# A nanobody against a gamma-butyrobetaine hydroxylase-like domain

The target is a gamma-butyrobetaine hydroxylase-like N-terminal domain-containing protein from Planctomycetota, possibly just one domain of it. The binding site centres on two strands and their adjoining loops.

Target sequence: MSASPIDIRALRDESRFEFVWPGGETTTLPFRFLRGRCPCANCVSENTGERLVGPEDVPADIAPVSLDTAGNYALKIGWSDNHDTGLFTWTYLKQLAHEHSQNQ

Starting nanobody: QVQLVESGGGLVQTGGSLRLSCAASGRTSSIHTIGWFRQAPGKEREFVSSILWSRRITFYANSVKGRFTISRDNAKNTVYLQMNSLKAEDTAVYYCAALLSSSANIYNDGKYDYWGQGTQVTVSS

Predicted starting complex, target first:
């Protein structure tokens, strides 16, 4: 299980988050990529595990408008499309950053 | 109730630097986010930067990215705005503001609950 980042920046003009992890590793996640990977029940079927809302369904200009932490384990993001039901664990964020960098 | 006091404004030449401070007092444990806004004469107040009170999570307006840095000193209940590479268009009254809501839009100045009185920054060419 990944430890929490030591720094999180929302870079709206570049449409991406920047995370600095313990040990100094820096990762980035585009807003649209991350929103399209929201893990909540509205975005991923609880019955089948199928993704219901993916990047193609997210507005191109999506941006975070609020951030909060859930305990020491997750980031809660309020999005400009009024979606705020997803919790993004640090482990998931790091996994997604790895997936994004390799899948380009 | 939260009180906010800005300081560090002044007159500086283009390319120069200033460091603004926002000292918070009162019920500071209720603060979720400290934001900086600015208002130039004849213009609407605009978002500059914000930082969560409890964790280093930061936001920047496009116009100041790369030039301004927001930070917090937990021991002093103070948020700083380091402003580098200043331009004439940065001339404005700078306000710090406290947002108590964890879900409100951080860019919307109408959602912020407490405001300082402002500090003038003037950038001369």
């Amino acid at each position: 299980m990944s430890a929490s980042p030591i720094d999180i920046r929302a870079l709206r003009d570049e449409s991406r988050f920047e995370f600095v992890w313990p040990g100094g590793e820096t990762t980035t996640l585009p807003f649209r990529f991350l929103r399209g990977r929201c893990p909540c029940a509205n975005c991923v079927s609880e019955n089948t595990g199928e993704r219901l809302v993916g990047p193609e369904d997210v507005p191109a200009d999506i941006a975070p408008v609020s951030l909060d932490t859930a305990g020491n384990y997750a980031l809660k993001i309020g999005w400009s499309d009024n979606h705020d039901t997803g919790l993004f664990t640090w482990t998931y964020l790091k996994q997604l950053a790895h997936e994004h960098s390799q899948n380009q | 109730q939260v009180q906010l006091v800005e300081s560090g404004g002044g007159l500086v030449q283009t390319g120069g630097s200033l460091r603004l401070s926002c000292a918070a007092s009162g019920r500071t444990s209720s603060i979720h986010t400290i934001g900086w806004f600015r208002q130039a004469p004849g213009k609407e107040r605009e978002f500059v930067s914000s930082i969560l009170w409890s964790r280093r999570i930061t936001f920047y307006a496009n116009s100041v990215k790369g030039r301004f840095t927001i930070s917090r000193d937990n021991a002093k209940n103070t948020v700083y705005l380091q402003m580098n590479s200043l331009k004439a268009e940065d001339t404005a009254v700078y306000y710090c503001a406290a947002l108590l809501s964890s879900s409100a839009n951080i860019y919307n100045d109408g959602k912020y609950d407490y405001w300082g009185q402002g500090t003038q920054v003037t950038v001369s060419s």

All structures and effects on binding here are computed predictions, with nothing measured. Numbering runs sequentially along each chain, without an antibody scheme.

At the start, the nanobody's CDR2 loop pairs with the target strand around Ile8 and Ala10, while CDR1 and CDR3 reach the strand from Val65 to Thr69. Each round mutates the running best and is compared with it.

## The CDR2 strand and the CDR3 loop

What happens when Thr58Ser removes a methyl group from CDR2? Predicted binding is essentially unchanged, and the starting design stays. Both residues form backbone hydrogen bonds with the target's Ile8 and Ala10, which require no particular side chain. Serine adds a hydrogen bond to the Ile8 backbone, without evident benefit here.

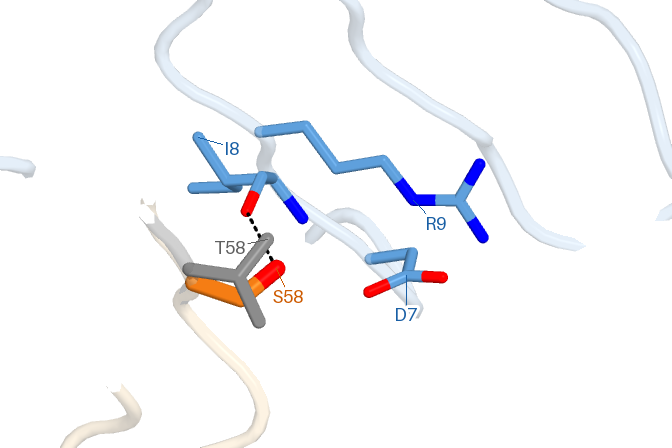
Thr58Ser beside the target's Asp7, Ile8 and Arg9, with the old side chain gray, the new one orange and target residues blue. In every panel, a dashed line is a polar contact in that particular model; some don't hold up in repeat predictions, and the text doesn't count them.

How do Ala104Gly and Tyr107Phe affect CDR3? Together they are predicted to impair binding severely. Ala104 only grazed the target's Val65 and Ser66, while Tyr107 rested against Arg12 and Val65. The mutant cannot be placed reliably on the target. Glycine may loosen the loop, or the tyrosine hydroxyl may matter, but the pair cannot tell us which.

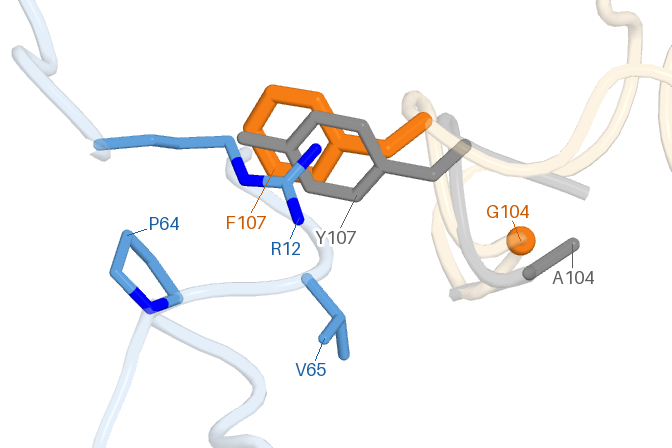
Ala104Gly and Tyr107Phe with the target's Arg12, Pro64 and Val65.

What about Asn105Met, alone in the same loop? It is predicted to impair binding greatly. Asn105 lay against the target's Val65, and with methionine no convincing complex emerges. A greasy side chain might seem a natural partner for valine, but the short, polar asparagine may fit better or help shape the loop.

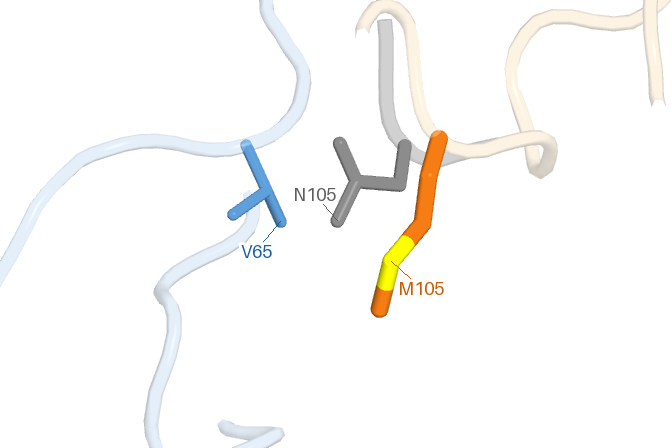
Asn105Met beside the target's Val65.

Back in CDR2, what do Arg55Met and Ile57Tyr do? The pair is predicted to improve binding and becomes the running best. Arg55 touched the target's Thr69, whereas methionine finds no lasting partner. Ile57 met Ile8 and Leu67, while the larger tyrosine spans Asp7, Ile8, Thr69 and Leu75. The binder's Phe59 also gains contact with the target's Pro64. The ring's wider reach is a plausible explanation, though this round does not separate the mutations.

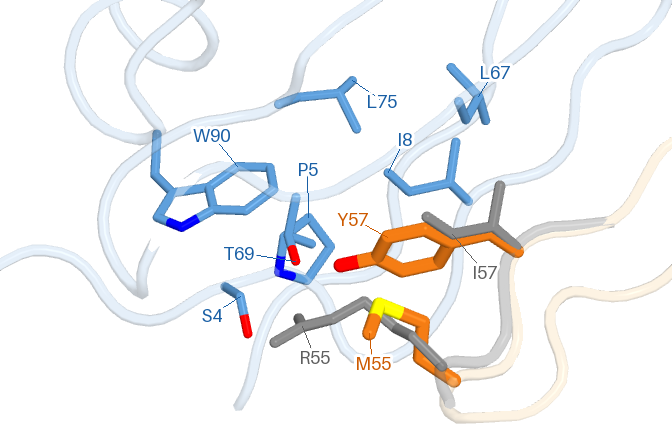
Arg55Met and Ile57Tyr among target residues including Ile8, Leu67, Thr69 and Leu75.

How does Thr58Ser fare alongside Ser102Asn in CDR3? This combination is predicted to impair binding sharply, leaving no dependable model of the complex. Thr58 had paired with the target strand, and Ser102 sat against the target's Asp68. Since Ser58 was tolerated in the starting design, suspicion falls on the bulkier asparagine, although it is not tested alone.

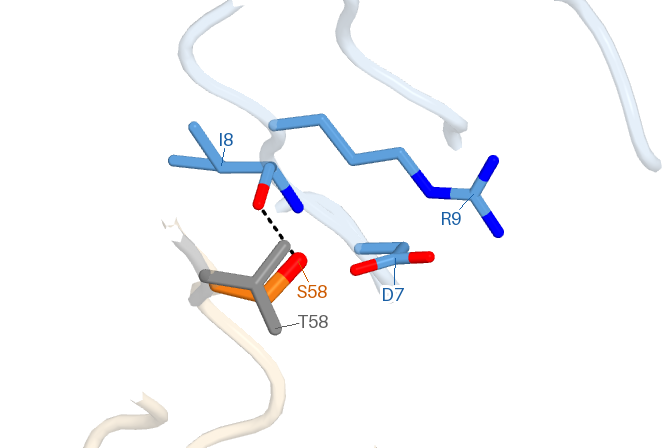
Thr58Ser near the target's Asp7, Ile8 and Arg9.

And Met55Ser in CDR2 with Ser103Asp in CDR3? They too are predicted to impair binding heavily, and the binder's placement becomes uncertain. Met55 had no consistent contact, and Ser103 merely brushed the target's Ser66. A new negative charge may be unwelcome near the strand carrying Asp68, but either mutation could be responsible.

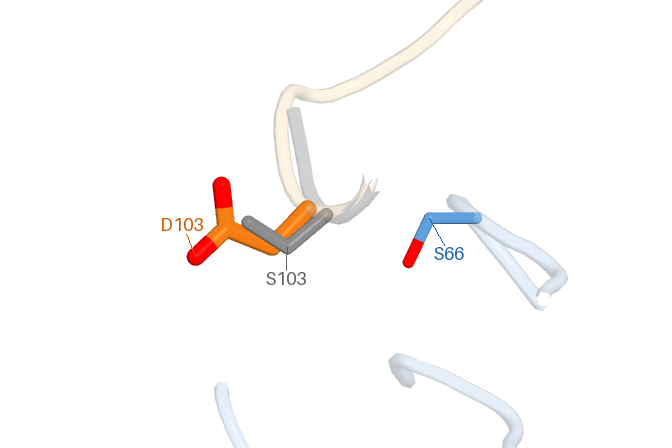
Ser103Asp beside the target's Ser66.

What does Ser101Asp do, two positions earlier in CDR3? It makes no appreciable difference to predicted binding and is not kept. Neither serine nor aspartate holds a contact with the target, which may be why the charge is tolerated. The neighbouring Ser102 does gain a hydrogen bond to the target's Asp68.

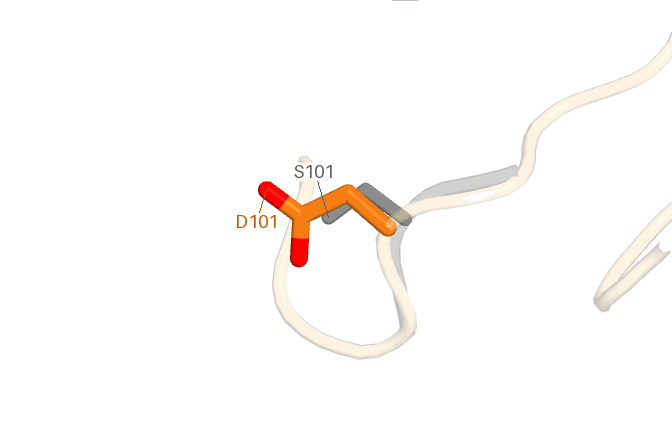
Ser101Asp, with no target residue close enough to be drawn.

## CDR2 and its surroundings

What follows from Leu52Gln and Tyr57Leu, both in CDR2? They are predicted to impair binding substantially. Leu52 scarcely reached the target's Leu67, and glutamine now hydrogen bonds to Asp68. Leucine at 57, however, meets only Ile8 and Leu67, giving up tyrosine's contacts with Asp7, Thr69 and Leu75. The new hydrogen bond may not repay that lost coverage, or glutamine may carry a cost of its own.

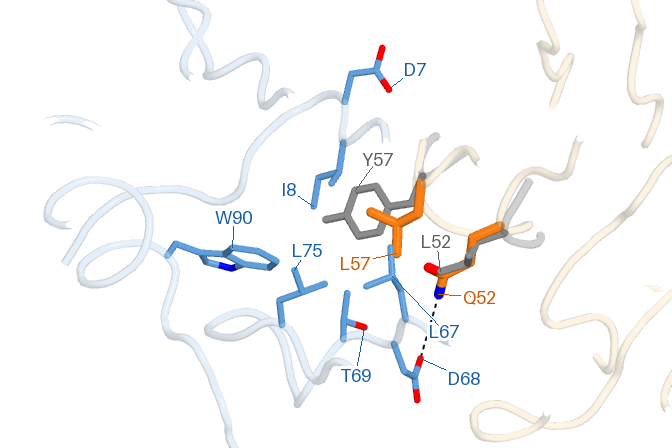
Leu52Gln and Tyr57Leu with target residues including Ile8, Leu67, Asp68 and Leu75.

What if Thr58Ser and Ser101Asp are made together? They are predicted to improve binding, and both are carried forward. Ser58 keeps the strand pairing and again adds its hydrogen bond to the target's Ile8 backbone, while Asp101 still has no steady partner.

Nearby, the binder's Tyr57 gains a hydrogen bond to the target's Pro5 backbone, Phe59 reaches Val65, and Tyr60 reaches Arg9. The binder's Lys65 loses its salt bridges to Asp13 and Glu14. The smaller serine may let the strand settle more closely. Its earlier solo trial lacked Tyr57, so we cannot say whether Asp101 is needed.

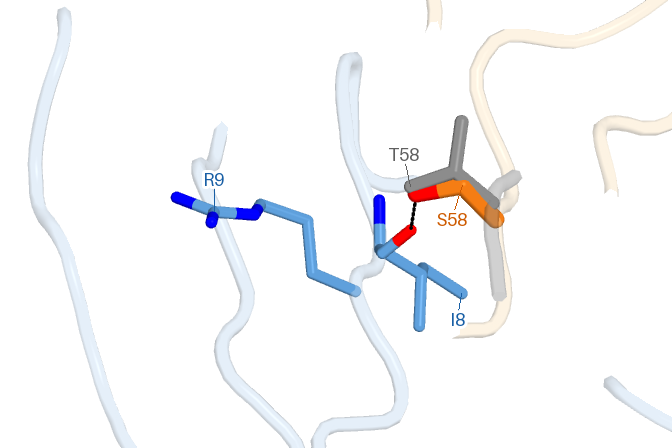
Thr58Ser alongside the target's Ile8 and Arg9.

Does it matter if Met55Arg restores the original CDR2 residue? Predicted binding stays about level, so methionine remains. In the running best, Met55 now touches the target's Thr69. Arginine instead hydrogen bonds to Ser4, while the binder's Tyr60 loses contacts with Arg9, Leu11 and Arg12. Since either residue serves at 55, the earlier gain from Arg55Met and Ile57Tyr probably came from the tyrosine.

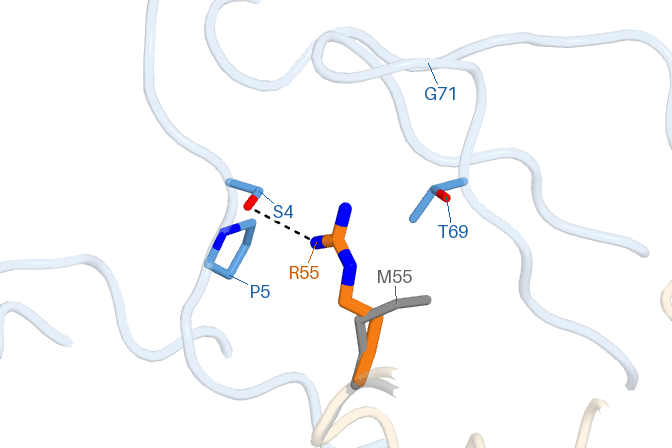
Met55Arg near the target's Ser4, Pro5, Thr69 and Gly71.

What about two other reversions, Tyr57Ile in CDR2 and Asp101Ser in CDR3? These are predicted to impair binding greatly. Tyr57 had bonded to the target's Pro5 backbone and lain against Asp7, Ile8, Leu75 and Trp90, but isoleucine reaches only Ile8 and Leu67. The binder's Met55 moves onto Pro5 and Trp90, while Phe59 loses Pro64, Val65 and Ser66. Position 101 has no stable contact either way, making 57 the likelier cause.

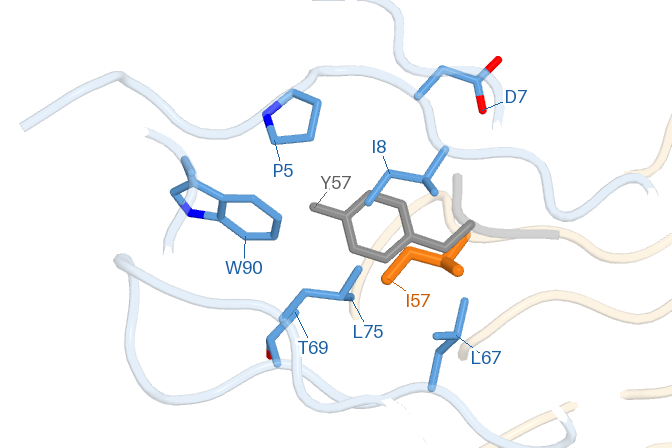
Tyr57Ile with target residues including Pro5, Ile8, Leu67, Leu75 and Trp90.

How do the conservative CDR2 mutations Arg56Lys and Tyr57Phe compare? They are predicted to impair binding by a wide margin. Lysine preserves arginine's salt bridge to the target's Asp7 and its backbone bond with Ile8. Phenylalanine contacts Ile8, Leu67, Thr69 and Leu75, but loses Asp7 and Trp90 and has no hydroxyl to offer Pro5. That suggests the ring alone is insufficient, though lysine may share the blame.

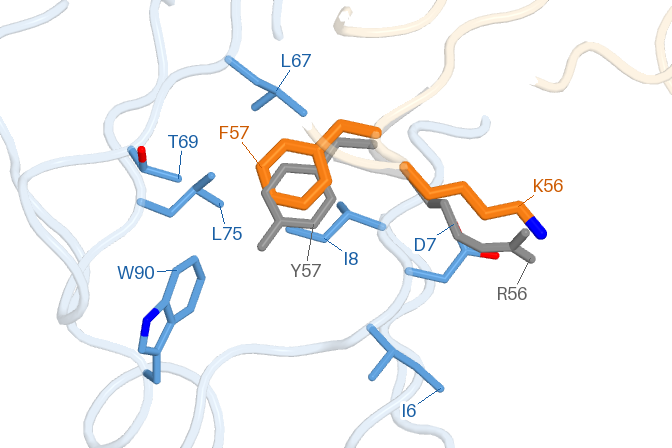
Arg56Lys and Tyr57Phe with target residues including Asp7, Ile8, Leu75 and Trp90.

Suppose Arg56Gly and Tyr57Arg move the positive charge one place along CDR2: what then? The result is predicted to impair binding severely. Glycine loses Arg56's hold on the target's Asp7 and Ile8, and the nanobody adopts a different pose. Arg57 leaves tyrosine's patch, bonding to the backbones of the target's Pro39, Cys40 and Val44 and touching Ala41. Removing two neighbouring anchors probably leaves too little to hold the original arrangement.

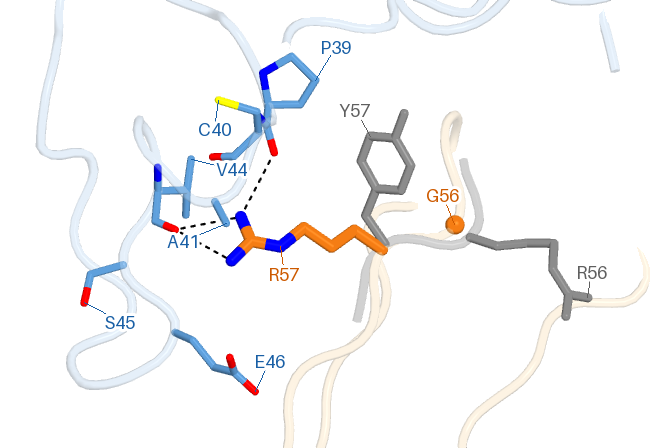
Arg56Gly and Tyr57Arg, with the earlier binder superimposed, near target residues including Pro39, Cys40, Ala41 and Val44.

## Positions across the three loops

What does Thr33Leu do in CDR1? It is predicted to impair binding strongly. Neither residue makes a persistent target contact, so the effect looks indirect. The adjacent His32 trades its hydrogen bond to the target's Asp68 for one to the Leu67 backbone. The binder's Met55 also loses Thr69, and Phe59 loses Val65. The larger leucine may push the loops out of position.

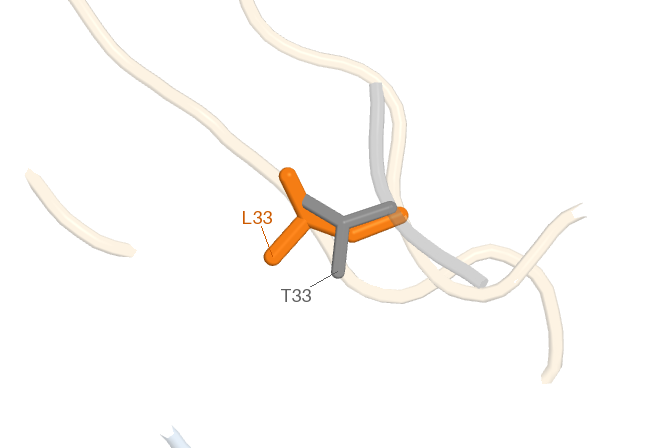
Thr33Leu, with no target residue near enough to appear.

How does Tyr57Glu fare in CDR2? On its own, it is predicted to impair binding drastically. Tyrosine covered the target's Ile8, Leu75 and Trp90 and bonded to Pro5, whereas the glutamate variant yields no trustworthy complex. A carboxylate is probably ill suited to a largely hydrophobic patch bordered by the target's acidic Asp7.

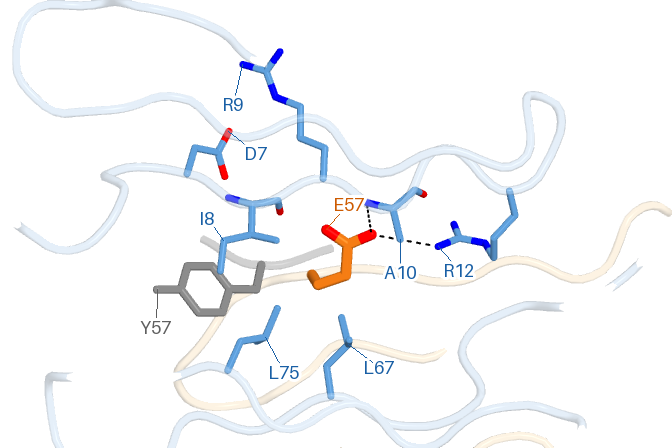
Tyr57Glu with target residues including Asp7, Ile8, Leu67 and Leu75.

And Ile106Val, which shortens a CDR3 side chain by one carbon? It is predicted to improve binding and joins the running best. Both residues lie against the target's Val65 and form a backbone hydrogen bond with it. Elsewhere, the binder's Met55 loses Thr69 and Tyr57 loses Asp7. Valine may fit more comfortably, but the contacts do not explain the gain.

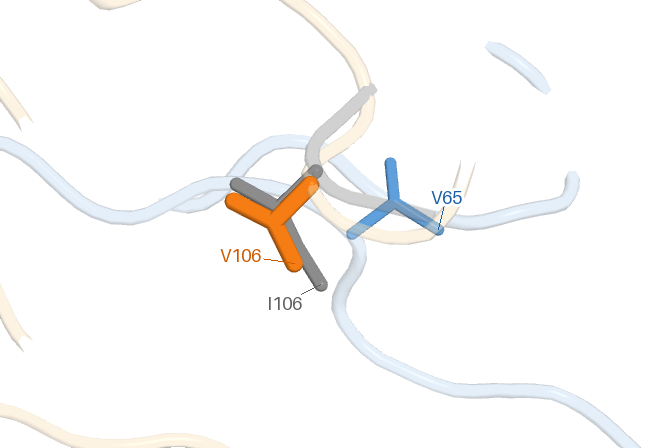
Ile106Val beside the target's Val65.

What does Tyr57Ile do in CDR2 with no accompanying mutation? It is predicted to impair binding greatly, so tyrosine stays. Isoleucine again meets only the target's Ile8 and Leu67, losing Pro5, Leu75 and Trp90. The binder's Ser58 also loses its extra bond to Ile8, and Tyr60 loses Arg9 and Leu11. This isolates position 57, and suggests that tyrosine both covers its own patch and steadies the adjoining strand.

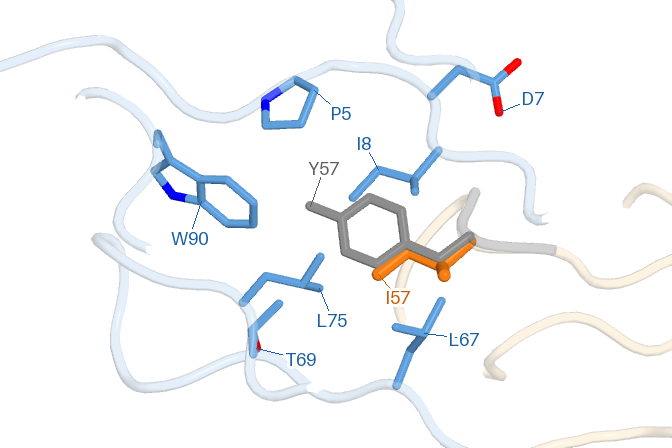
Tyr57Ile among target residues including Pro5, Ile8, Leu67, Leu75 and Trp90.

## What this target wants

The best design overall carries Arg55Met, Ile57Tyr, Thr58Ser, Ser101Asp and Ile106Val. It is predicted to bind far better than the starting nanobody, with a confidently modelled interface.

Final nanobody: QVQLVESGGGLVQTGGSLRLSCAASGRTSSIHTIGWFRQAPGKEREFVSSILWSMRYSFYANSVKGRFTISRDNAKNTVYLQMNSLKAEDTAVYYCAALLDSSANVYNDGKYDYWGQGTQVTVSS

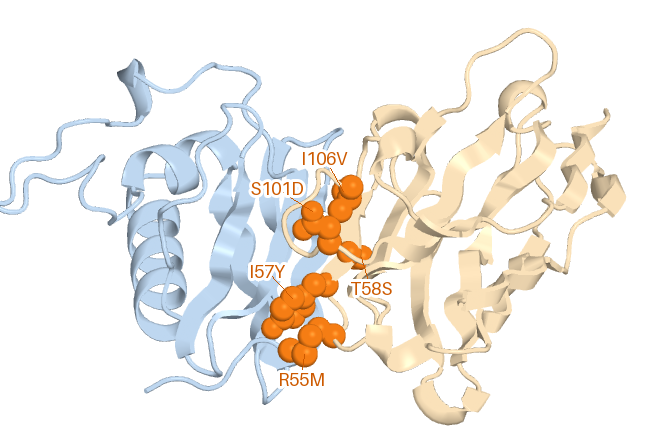
The whole final complex, with the target pale blue, the binder pale orange and side chains that differ from the start as orange spheres.

The predictions favor a binder that pairs backbones with the target from Ile8 to Arg12, through binder positions 56, 58 and 60. Tyrosine at 57 has the clearest support, with its ring on the target's Ile8, Leu75 and Trp90 and a hydrogen bond to Pro5. Around it, the favored design has a positive Arg56 facing Asp7, a small Ser58, and aromatic Phe59 and Tyr60, although those two rings were never varied.

On the other strand, the predictions favor hydrogen bonds from the binder's His32 and Ser102 to the target's Asp68. They also favor compact Asn105 and Val106 against the target's Val65, with Tyr107 reaching both Val65 and Arg12. Position 55 accepts methionine or arginine, and the contribution of Asp101 remains unresolved.

The predictions argue against isoleucine or glutamate at 57, methionine at 105 and leucine at 33. Other replacements at 57, and the mutations at 52, 56, 102, 103, 104 and 107, fared poorly only in pairs, so they call for caution without being individually ruled out.